# Editing an antibody Fv against a bacterial ACT domain

The target was a bacterial ACT domain-containing protein. The site spanned neighbouring strands, their adjoining loops and parts of the helices, mixing hydrophobic side chains with several positive charges. All complex structures and binding outcomes described here were computed, not measured.

Target sequence: MIRTPSAGYSIQIRLEIFTKPGMLGRVASAIGKAGGDIGAIDIVGFKKNITVRDIIVSVADIPMGQKVVDQLKQVKGVNVLNVTDRTYMVHQGKITLII

Starting Fv: VH: EVQLQQSGAELVKPGASVKLSCKASGYDITDSFVYWVKQRPGQGPEWIGEILPVLDLIKFNEKFKSKATLTVDKSSSTAYIQLSSLTSEDSAVYYCSSSSLGDEYWSSFKYWGQGTTLTVSS VL: DVVMTQTPKFLLVSAGDRVTITCKASQSVDNMLAWYQQKPGQSPKLLIYYASNRATGVPDRFTGSGYGTDFTFTISAVQAEDLAVYFCQQSEIYPLTFGGGTKLEIK

Folding the sequences together gives this model.
Amino acid sequence: MIRTPSAGYSIQIRLEIFTKPGMLGRVASAIGKAGGDIGAIDIVGFKKNITVRDIIVSVADIPMGQKVVDQLKQVKGVNVLNVTDRTYMVHQGKITLII
Amino acid sequence: EVQLQQSGAELVKPGASVKLSCKASGYDITDSFVYWVKQRPGQGPEWIGEILPVLDLIKFNEKFKSKATLTVDKSSSTAYIQLSSLTSEDSAVYYCSSSSLGDEYWSSFKYWGQGTTLTVSS
Amino acid sequence: DVVMTQTPKFLLVSAGDRVTITCKASQSVDNMLAWYQQKPGQSPKLLIYYASNRATGVPDRFTGSGYGTDFTFTISAVQAEDLAVYFCQQSEIYPLTFGGGTKLEIK
């Protein structure tokens, strides 16, 4: 069995995004400018004029993950609520699965 | 019609604090950016910071982070800026400005208050 | 911080003249550039948003263009009521920054 922990990192970012055409595009652009590769995008809730989304982003390393978050904080109309590490890790004789 | 009505001129002593108000009418301030801008005579404007009430999101110019506090009272549609530890360098006209997120140009400073003159005299 | 360098600082022109004001950003602000007019004793008024779009009610003689770092604002035929200071402002990168202004006077 071949699982390599040296693959990049995956983070889940929970965002409050103002519900307006083009806002998700601005979010995607900020992630791409930081070098992140967008995976899943899910709507997880609604508030008045706000769409709450979870976005899975693949990054090459932890500094790139921080750069993605920093770039998202610069997008007008977007609030970064939470960042969760989604990277799976294998330990000696153990497998830890982070869901 | 959208209007931003600012509080009247203030004359204060160095070291004091002052709280300036900006009352919005004709729209819901909670769905809008509210900006604060400082302008000294003969100079261009300086962005102090902004608040987006629907997200409880506040951004500051680092220059003003320890000087200014931004708040919004949603029930009265009134934004406030509190300026602390006043010096003569704080003497200026202070504008509130706003952009409704319902407008296509929501990222620009569309609506402006009339300005509040703050004079800090020793 | 993005420095917005605005030129010229002062213009004295005759009614009917074409006025051109430029604004250079120290780094790209894409099209997130606005132009404001501030008449004496008044608060600023938005004229142009997204570099080239006129705000509601703004006369056709006011135009803007540019993308990235170089922006131009033009008044095609200046009128007496255009006496004002004009500012550019970028909203792409925090902190939001304004140009130093161009004072337009008319003979």

Numbering is sequential along each chain rather than by an antibody scheme. Binder residues carry VH or VL, and unprefixed residues belong to the target.

In the starting model, VH Phe33, VH Tyr35 and VH Trp106 gathered around Lys76. VH Leu101 rested against Phe18, and VH Leu55 against Glu16 and Ile50. VH Asp28 and VH Asp31 paired with Lys48, while VL Tyr94 lay against Gln74. Each design was built on, and compared with, the best so far, called the reference.

## Design 1

Carrying VH Gly102 to Ser, VH Trp106 to Asp, VL Ile93 to Arg and VL Leu96 to Tyr, the binder formed a stronger predicted interaction than the starting Fv.

VH Trp106 had lain across Lys20, Met23 and Lys76, whereas the aspartate formed salt bridges with Lys20 and Arg26. VL Tyr96 turned a glancing contact with Lys76 into a hydrogen bond. VH Ser102 and VL Arg93 only grazed the target, and VH Asp31 lost its bridge to Lys48. Polar partners plausibly suited this basic surface, though no edit was isolated. This design became the reference.

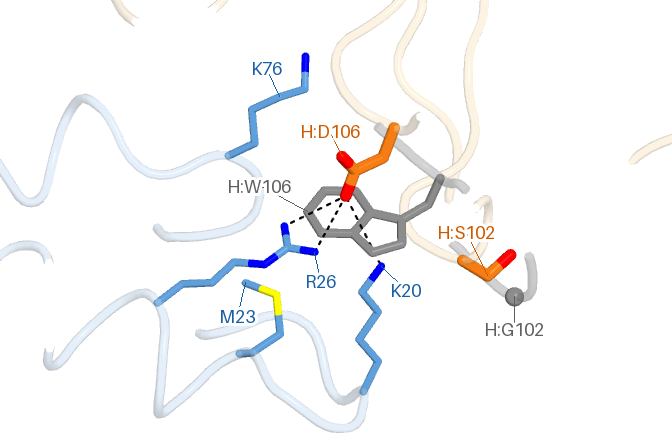
VH Trp106 to Asp and VH Gly102 to Ser near Lys20, Met23, Arg26 and Lys76, with old side chains gray, new ones orange and target residues blue. Here and below, any dashes link polar atoms that lie close in one sampled model; the text goes by what most predictions agree on, which may be fewer bonds.

## Design 2

With VH Val34 to Ile and VH Ser107 to Thr, predicted binding was comparable to the reference.

VH position 34 had no lasting contact with the target either way, and VH Thr107 brushed Lys76 just as the serine had. Both conservative edits left the interface much as it was, and neither was kept.

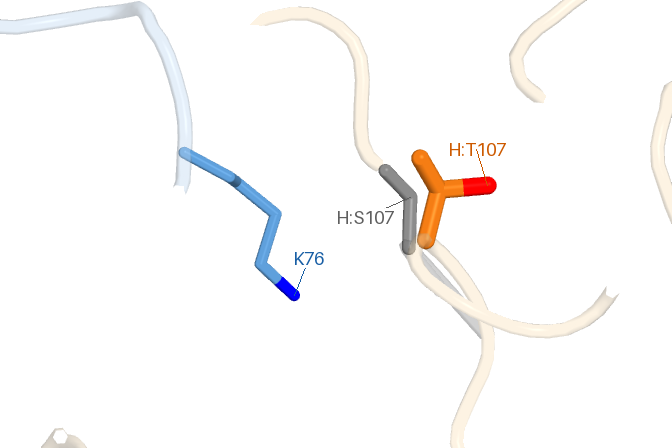
VH Ser107 to Thr beside Lys76.

## Design 3

The variant with VH Leu55 to His, VH Leu101 to Glu, VL Glu92 to Asn and VL Tyr96 to Trp was a weaker predicted binder than the reference.

VH His55 kept Ile50 but exchanged Glu16 and Gly77 for Lys47. VH Glu101 lost the leucine's contact with Phe18 and its backbone hydrogen bond to Lys20, perhaps because a carboxylate fits poorly against an aromatic face. VL Trp96 leaned on Lys76 without hydrogen bonding, and VL Asn92 lost only faint contacts. The edits shared the blame and were dropped.

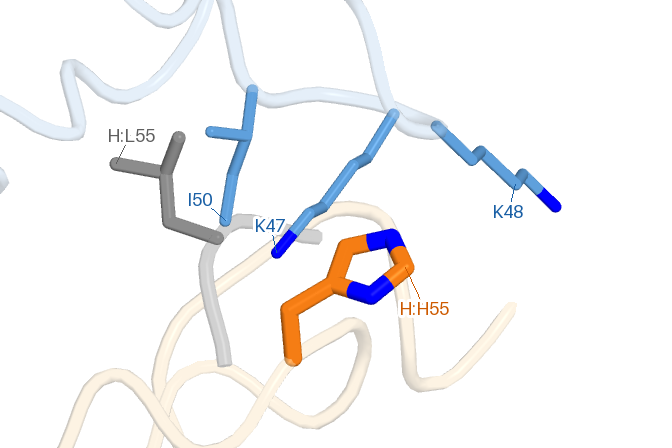
VH Leu55 to His near Lys47, Lys48 and Ile50, with the old binder overlaid on the new pose.

## Design 4

The lone edit VH Leu55 to Met moved predicted binding upward.

In CDR-H2, the leucine had touched Glu16, Ile50 and Gly77. Methionine kept these and also reached Ile17, Phe18 and Asn79, while VH Asp28 regained its salt bridge with Lys48. A longer, unbranched hydrophobic chain probably followed the surface of the strands more closely. This design became the reference.

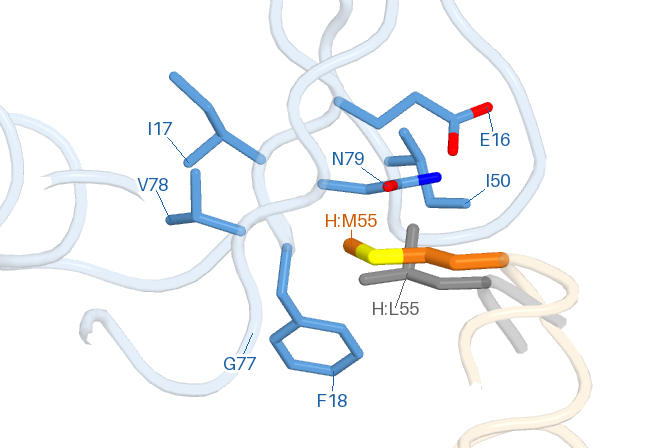
VH Leu55 to Met among Glu16, Ile17, Phe18, Ile50, Gly77 and Asn79.

## Design 5

Carrying VH Phe33 to Met, VH Leu101 to Gln, VL Arg93 to Leu and VL Tyr94 to Gly, the binder formed a far weaker predicted interaction than the reference.

VH Gln101 gave up Phe18, Gly77 and the backbone bond to Lys20. VL Gly94 lost the tyrosine's packing and backbone bond with Gln74. VH Met33 still met Lys76, and VL Leu93 stayed peripheral. The VH Asp106 bridge to Lys20 and the VL Tyr96 bond to Lys76 also vanished, suggesting that removing nonpolar supports unsettled their neighbours. Nothing was kept.

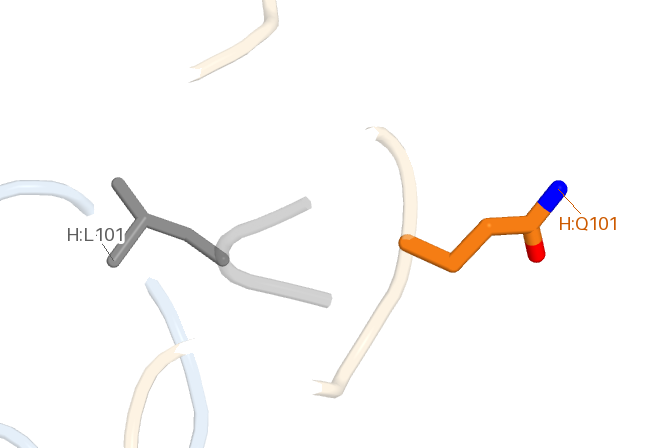
VH Leu101 to Gln, with the old binder overlaid on the new pose and no target residue close enough to draw.

## Design 6

With VH Met55 to His and VH Ser107 to Tyr, binding was expected to be poorer.

The methionine's broad footprint shrank to just Glu16 and Ile50 with histidine. VH Tyr107 gained packing against Arg26 and Lys76, and a hydrogen bond to Arg26. That gain apparently could not offset a rigid, polar ring replacing the flexible hydrophobic chain, although the edits were not separated. The reference stood.

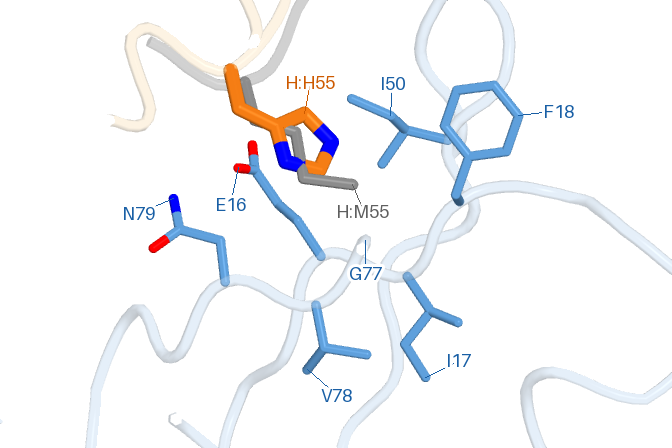
VH Met55 to His among Glu16, Ile17, Phe18, Ile50, Gly77 and Asn79.

## Design 7

The variant with VH Phe33 to Trp and VL Tyr96 to Trp was a weaker predicted binder than the reference.

Both positions faced Lys76. VH Trp33 lay against it as phenylalanine had, but VL Trp96 lost the hydrogen bond and hardly reached it. Tyrosine's hydroxyl can accept a hydrogen bond from lysine, whereas tryptophan's ring NH is a donor, which may explain the decline. Both edits were discarded.

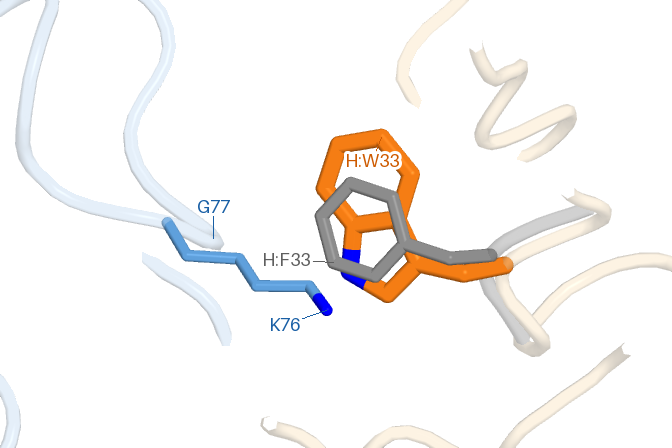
VH Phe33 to Trp beside Lys76 and Gly77.

## Design 8

For VH Ile29 to Phe with VH Leu101 to Phe, the predicted change in binding was upward.

In CDR-H3, VH Phe101 kept the leucine's contacts with Phe18 and Gly77 and its backbone bond to Lys20, and now also pressed against Lys20, Met23 and Lys76. The ring seemed to fill a space lined by hydrophobic residues and lysine stems. VH position 29 never engaged the target, though an indirect effect remained possible. Despite VH Tyr35 losing its packing with Lys76, this design became the reference.

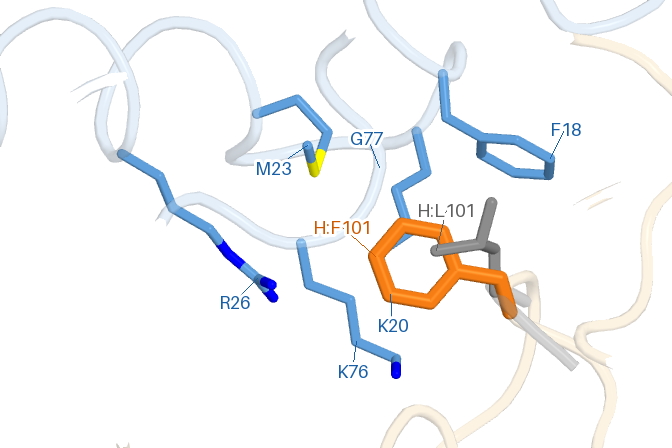
VH Leu101 to Phe among Phe18, Lys20, Met23, Arg26, Lys76 and Gly77.

## Design 9

Carrying only VH Met55 to Lys, the binder formed a far weaker predicted interaction than the reference.

The methionine's contacts with Glu16, Ile17, Ile50 and Gly77 all disappeared, and lysine formed no salt bridge with Glu16. VH Val54 also left Phe18. Since both side chains are long and flexible, the likely problem was placing a charge on a patch that favored nonpolar packing. Methionine stayed.

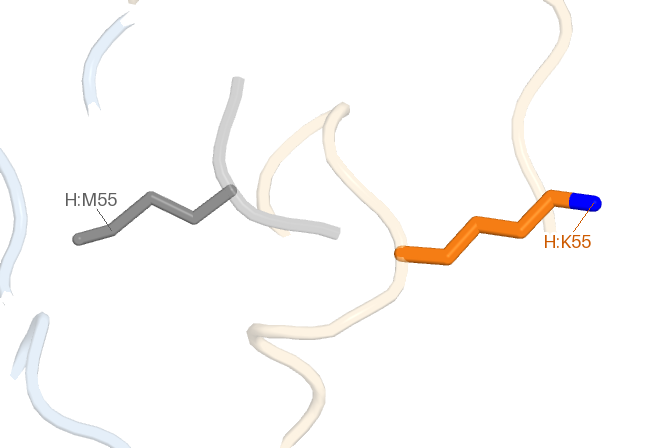
VH Met55 to Lys, with the old binder overlaid on the new pose and no target residue close enough to draw.

## Design 10

With VH Phe33 to Asp and VH Asp103 to Lys, binding was likely to be poorer, according to the prediction.

VH Asp33 replaced the ring's packing against Lys76 with a salt bridge, but VL Tyr96 lost its bond to that lysine. VH position 103 only skimmed Lys20 either way, though the edit brought like charges together. The new bridge may not have repaid these costs. Neither edit was kept.

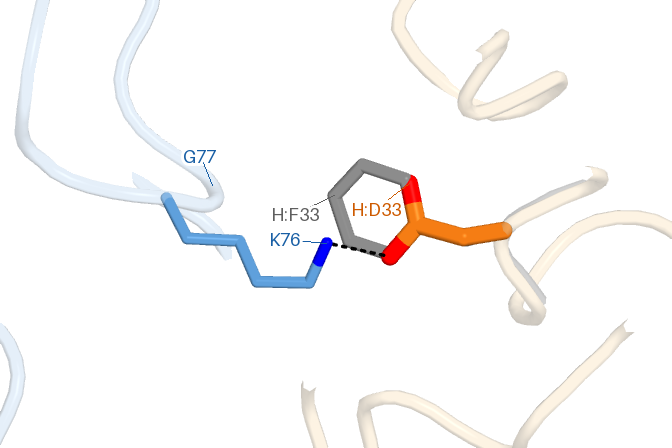
VH Phe33 to Asp beside Lys76 and Gly77.

## Design 11

The variant with VH Tyr35 to Trp, VH Phe101 to Leu, VH Ser107 to Arg and VL Tyr96 to Phe was a far weaker predicted binder than the reference.

Both tyrosines had hydrogen bonded to Lys76, and neither replacement held any contact with the target. VH Leu101 no longer packed against Lys20 or Met23, while VH Arg107 remained marginal beside Lys76. Removing the hydroxyls around that lysine probably compounded the reduced packing. The reference stood.

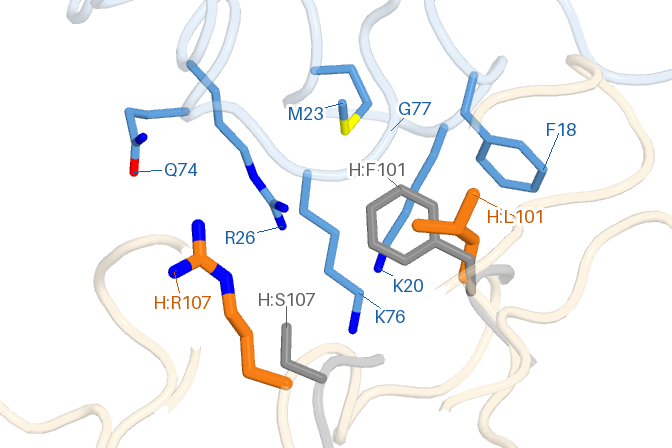
VH Phe101 to Leu and VH Ser107 to Arg near Phe18, Lys20, Met23, Arg26 and Lys76.

## Design 12

Together, VH Leu57 to Asn, VH Phe101 to Tyr, VH Ser107 to Thr and VL Tyr94 to Asp sent predicted binding sharply downward.

VH Asn57 added hydrogen bonds to Asn79 and the backbone of Gly77 and Val78. VH Tyr101 added others to Arg26 and the Lys76 backbone. Both lost packing with Gly77, VL Asp94 lost the tyrosine's hold on Gln74, and VH Thr107 was out of contact. New hydrogen bonds must repay the cost of shedding water, and these may not have done so. The edits were dropped.

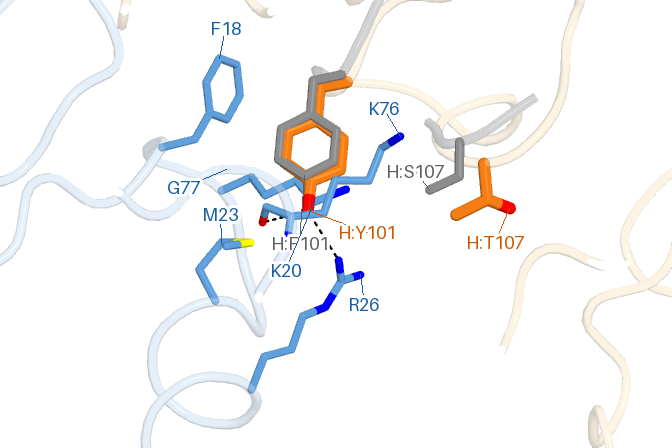
VH Phe101 to Tyr and VH Ser107 to Thr near Phe18, Lys20, Met23, Arg26 and Lys76.

## Design 13

Carrying VH Phe101 to Ser alone, the binder formed a weaker predicted interaction than the reference.

Serine retained none of the ring's contacts, nor even the backbone bond to Lys20. The salt bridges from VH Asp106 to Arg26 and VH Asp28 to Lys48 also broke. This suggested that the ring helped seat the binder as well as filling space. Phenylalanine stayed.

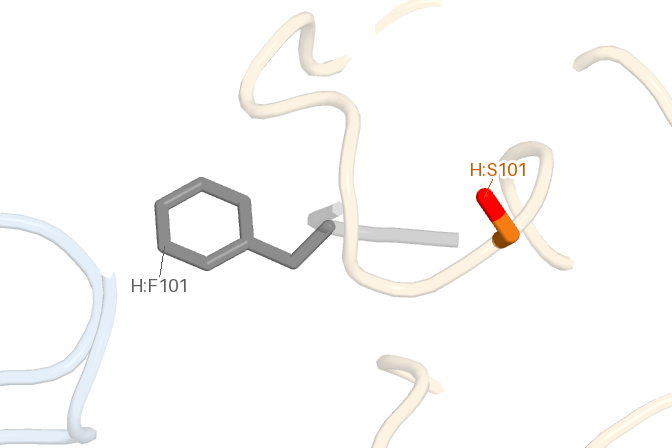
VH Phe101 to Ser, with the old binder overlaid on the new pose and no target residue close enough to draw.

## Design 14

With VH Ser102 to Arg and VH Ser107 to Thr, binding was expected to be better.

VH Ser102 had merely brushed Phe18. Arginine lay against that ring and hydrogen bonded to Asn49 and the Thr19 backbone. VH Thr107 now settled against Lys76, while VH Asp28 lost its bridge to Lys48. Because the threonine edit had brought no gain in design 2, arginine's reach and hydrogen bond donors seemed the likelier cause. Both edits entered the reference.

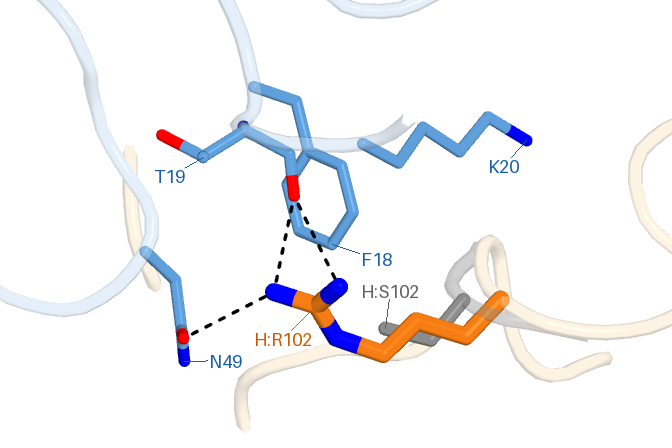
VH Ser102 to Arg among Phe18, Thr19, Lys20 and Asn49.

## Design 15

The variant with VH Asp31 to Leu, VH Phe33 to Met, VH Phe101 to Leu and VH Arg102 to Tyr was a weaker predicted binder than the reference.

VH Tyr102 reproduced the arginine's contacts, and VH Met33 stayed against Lys76. However, VH Leu31 could not keep the aspartate's hydrogen bond to Asn49, and VH Leu101 lost packing with Lys20, Met23 and Gly77. VH Met55 also withdrew from Val78 and Asn79. These losses plausibly explained the decline, and nothing was kept.

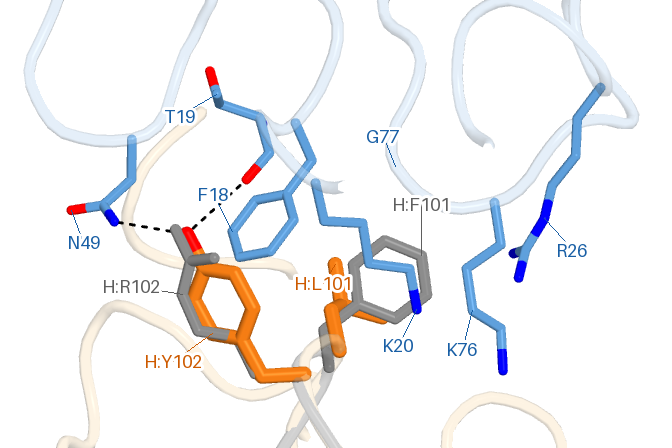
VH Phe101 to Leu and VH Arg102 to Tyr near Phe18, Thr19, Lys20, Asn49 and Lys76.

## Design 16

For VH Leu52 to Gln with VH Asp106 to Trp, the predicted change in binding was downward.

The restored tryptophan again covered Lys20, Met23 and Lys76, at the expense of the salt bridges to Lys20 and Arg26. VH Gln52 moved against Phe18, which VH Asp31 and VH Val54 no longer covered. Charge pairing appeared preferable to bulk at VH position 106, as design 1 had suggested, but the glutamine could also have contributed. The reference stood.

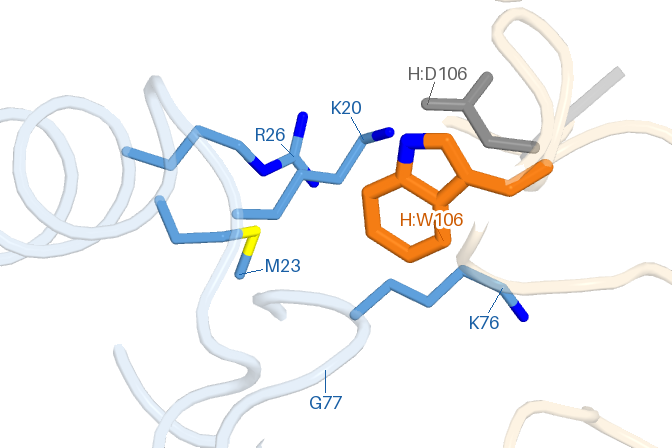
VH Asp106 to Trp near Lys20, Met23, Arg26 and Lys76.

## Design 17

Carrying VH Phe33 to Ser and VH Leu52 to Gln, the binder formed a weaker predicted interaction than the reference.

VH Ser33 hydrogen bonded to Lys76 in place of the ring's packing, while VH Gln52 made only light contacts, much as the leucine had. VH Met55, VH Leu57 and VH Phe101 each lost some packing. As in design 10, an extra polar partner for Lys76 apparently did not replace nonpolar cover. Both edits were discarded.

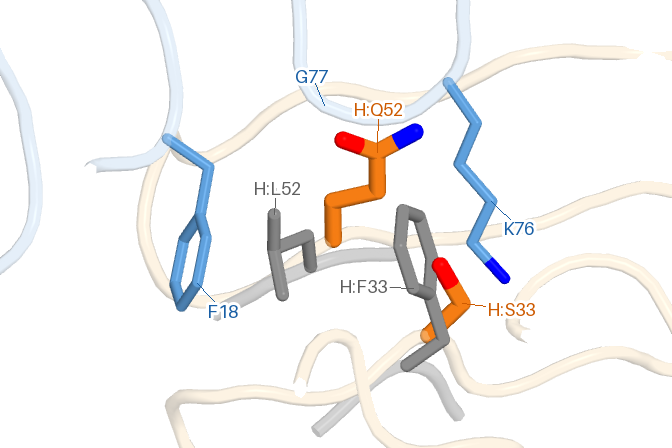
VH Phe33 to Ser and VH Leu52 to Gln near Phe18, Lys76 and Gly77.

## The best design

Design 14 was the best overall, with far better predicted binding than the starting Fv and a confidently modelled interface. It carried VH Phe29, VH Met55, VH Phe101, VH Arg102, VH Asp106, VH Thr107, VL Arg93 and VL Tyr96.

Final Fv: VH: EVQLQQSGAELVKPGASVKLSCKASGYDFTDSFVYWVKQRPGQGPEWIGEILPVMDLIKFNEKFKSKATLTVDKSSSTAYIQLSSLTSEDSAVYYCSSSSFRDEYDTSFKYWGQGTTLTVSS VL: DVVMTQTPKFLLVSAGDRVTITCKASQSVDNMLAWYQQKPGQSPKLLIYYASNRATGVPDRFTGSGYGTDFTFTISAVQAEDLAVYFCQQSERYPYTFGGGTKLEIK

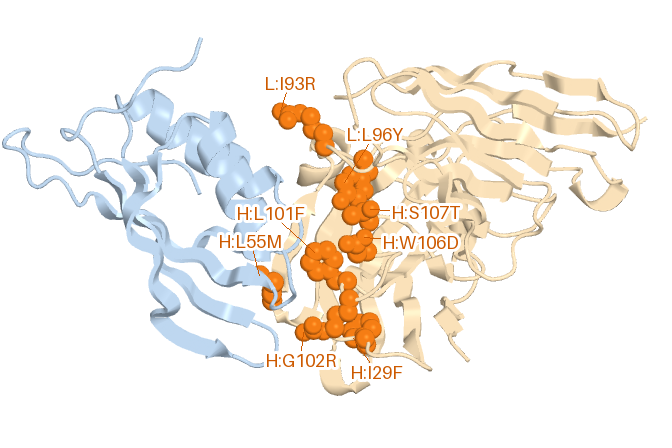
The final complex, with the target pale blue, the binder pale orange and side chains that differ from the start as orange spheres.

## What the target wants from a binder

The predictions favored hydrophobic anchors on either side of Phe18: a flexible methionine at VH 55 across the strands, and a phenylalanine at VH 101 between Lys20, Met23 and Lys76. Single edits gave these positions the firmest support.

Around Lys76, the favored arrangement combined nonpolar cover from VH Phe33, hydroxyls from VH Tyr35 and VL Tyr96, and a salt bridge from VH Glu50. Nearby, the models favored an acid at VH 106 for Lys20 and Arg26, a long hydrogen bond donor at VH 102 for Thr19 and Asn49, and VL Tyr94 against Gln74. These preferences were inferred from combined edits or final contacts, and were less certain.

The predictions argued against charged or polar replacements for the anchors, removing the tyrosine hydroxyls around Lys76, and giving up close packing merely to add hydrogen bonds or salt bridges.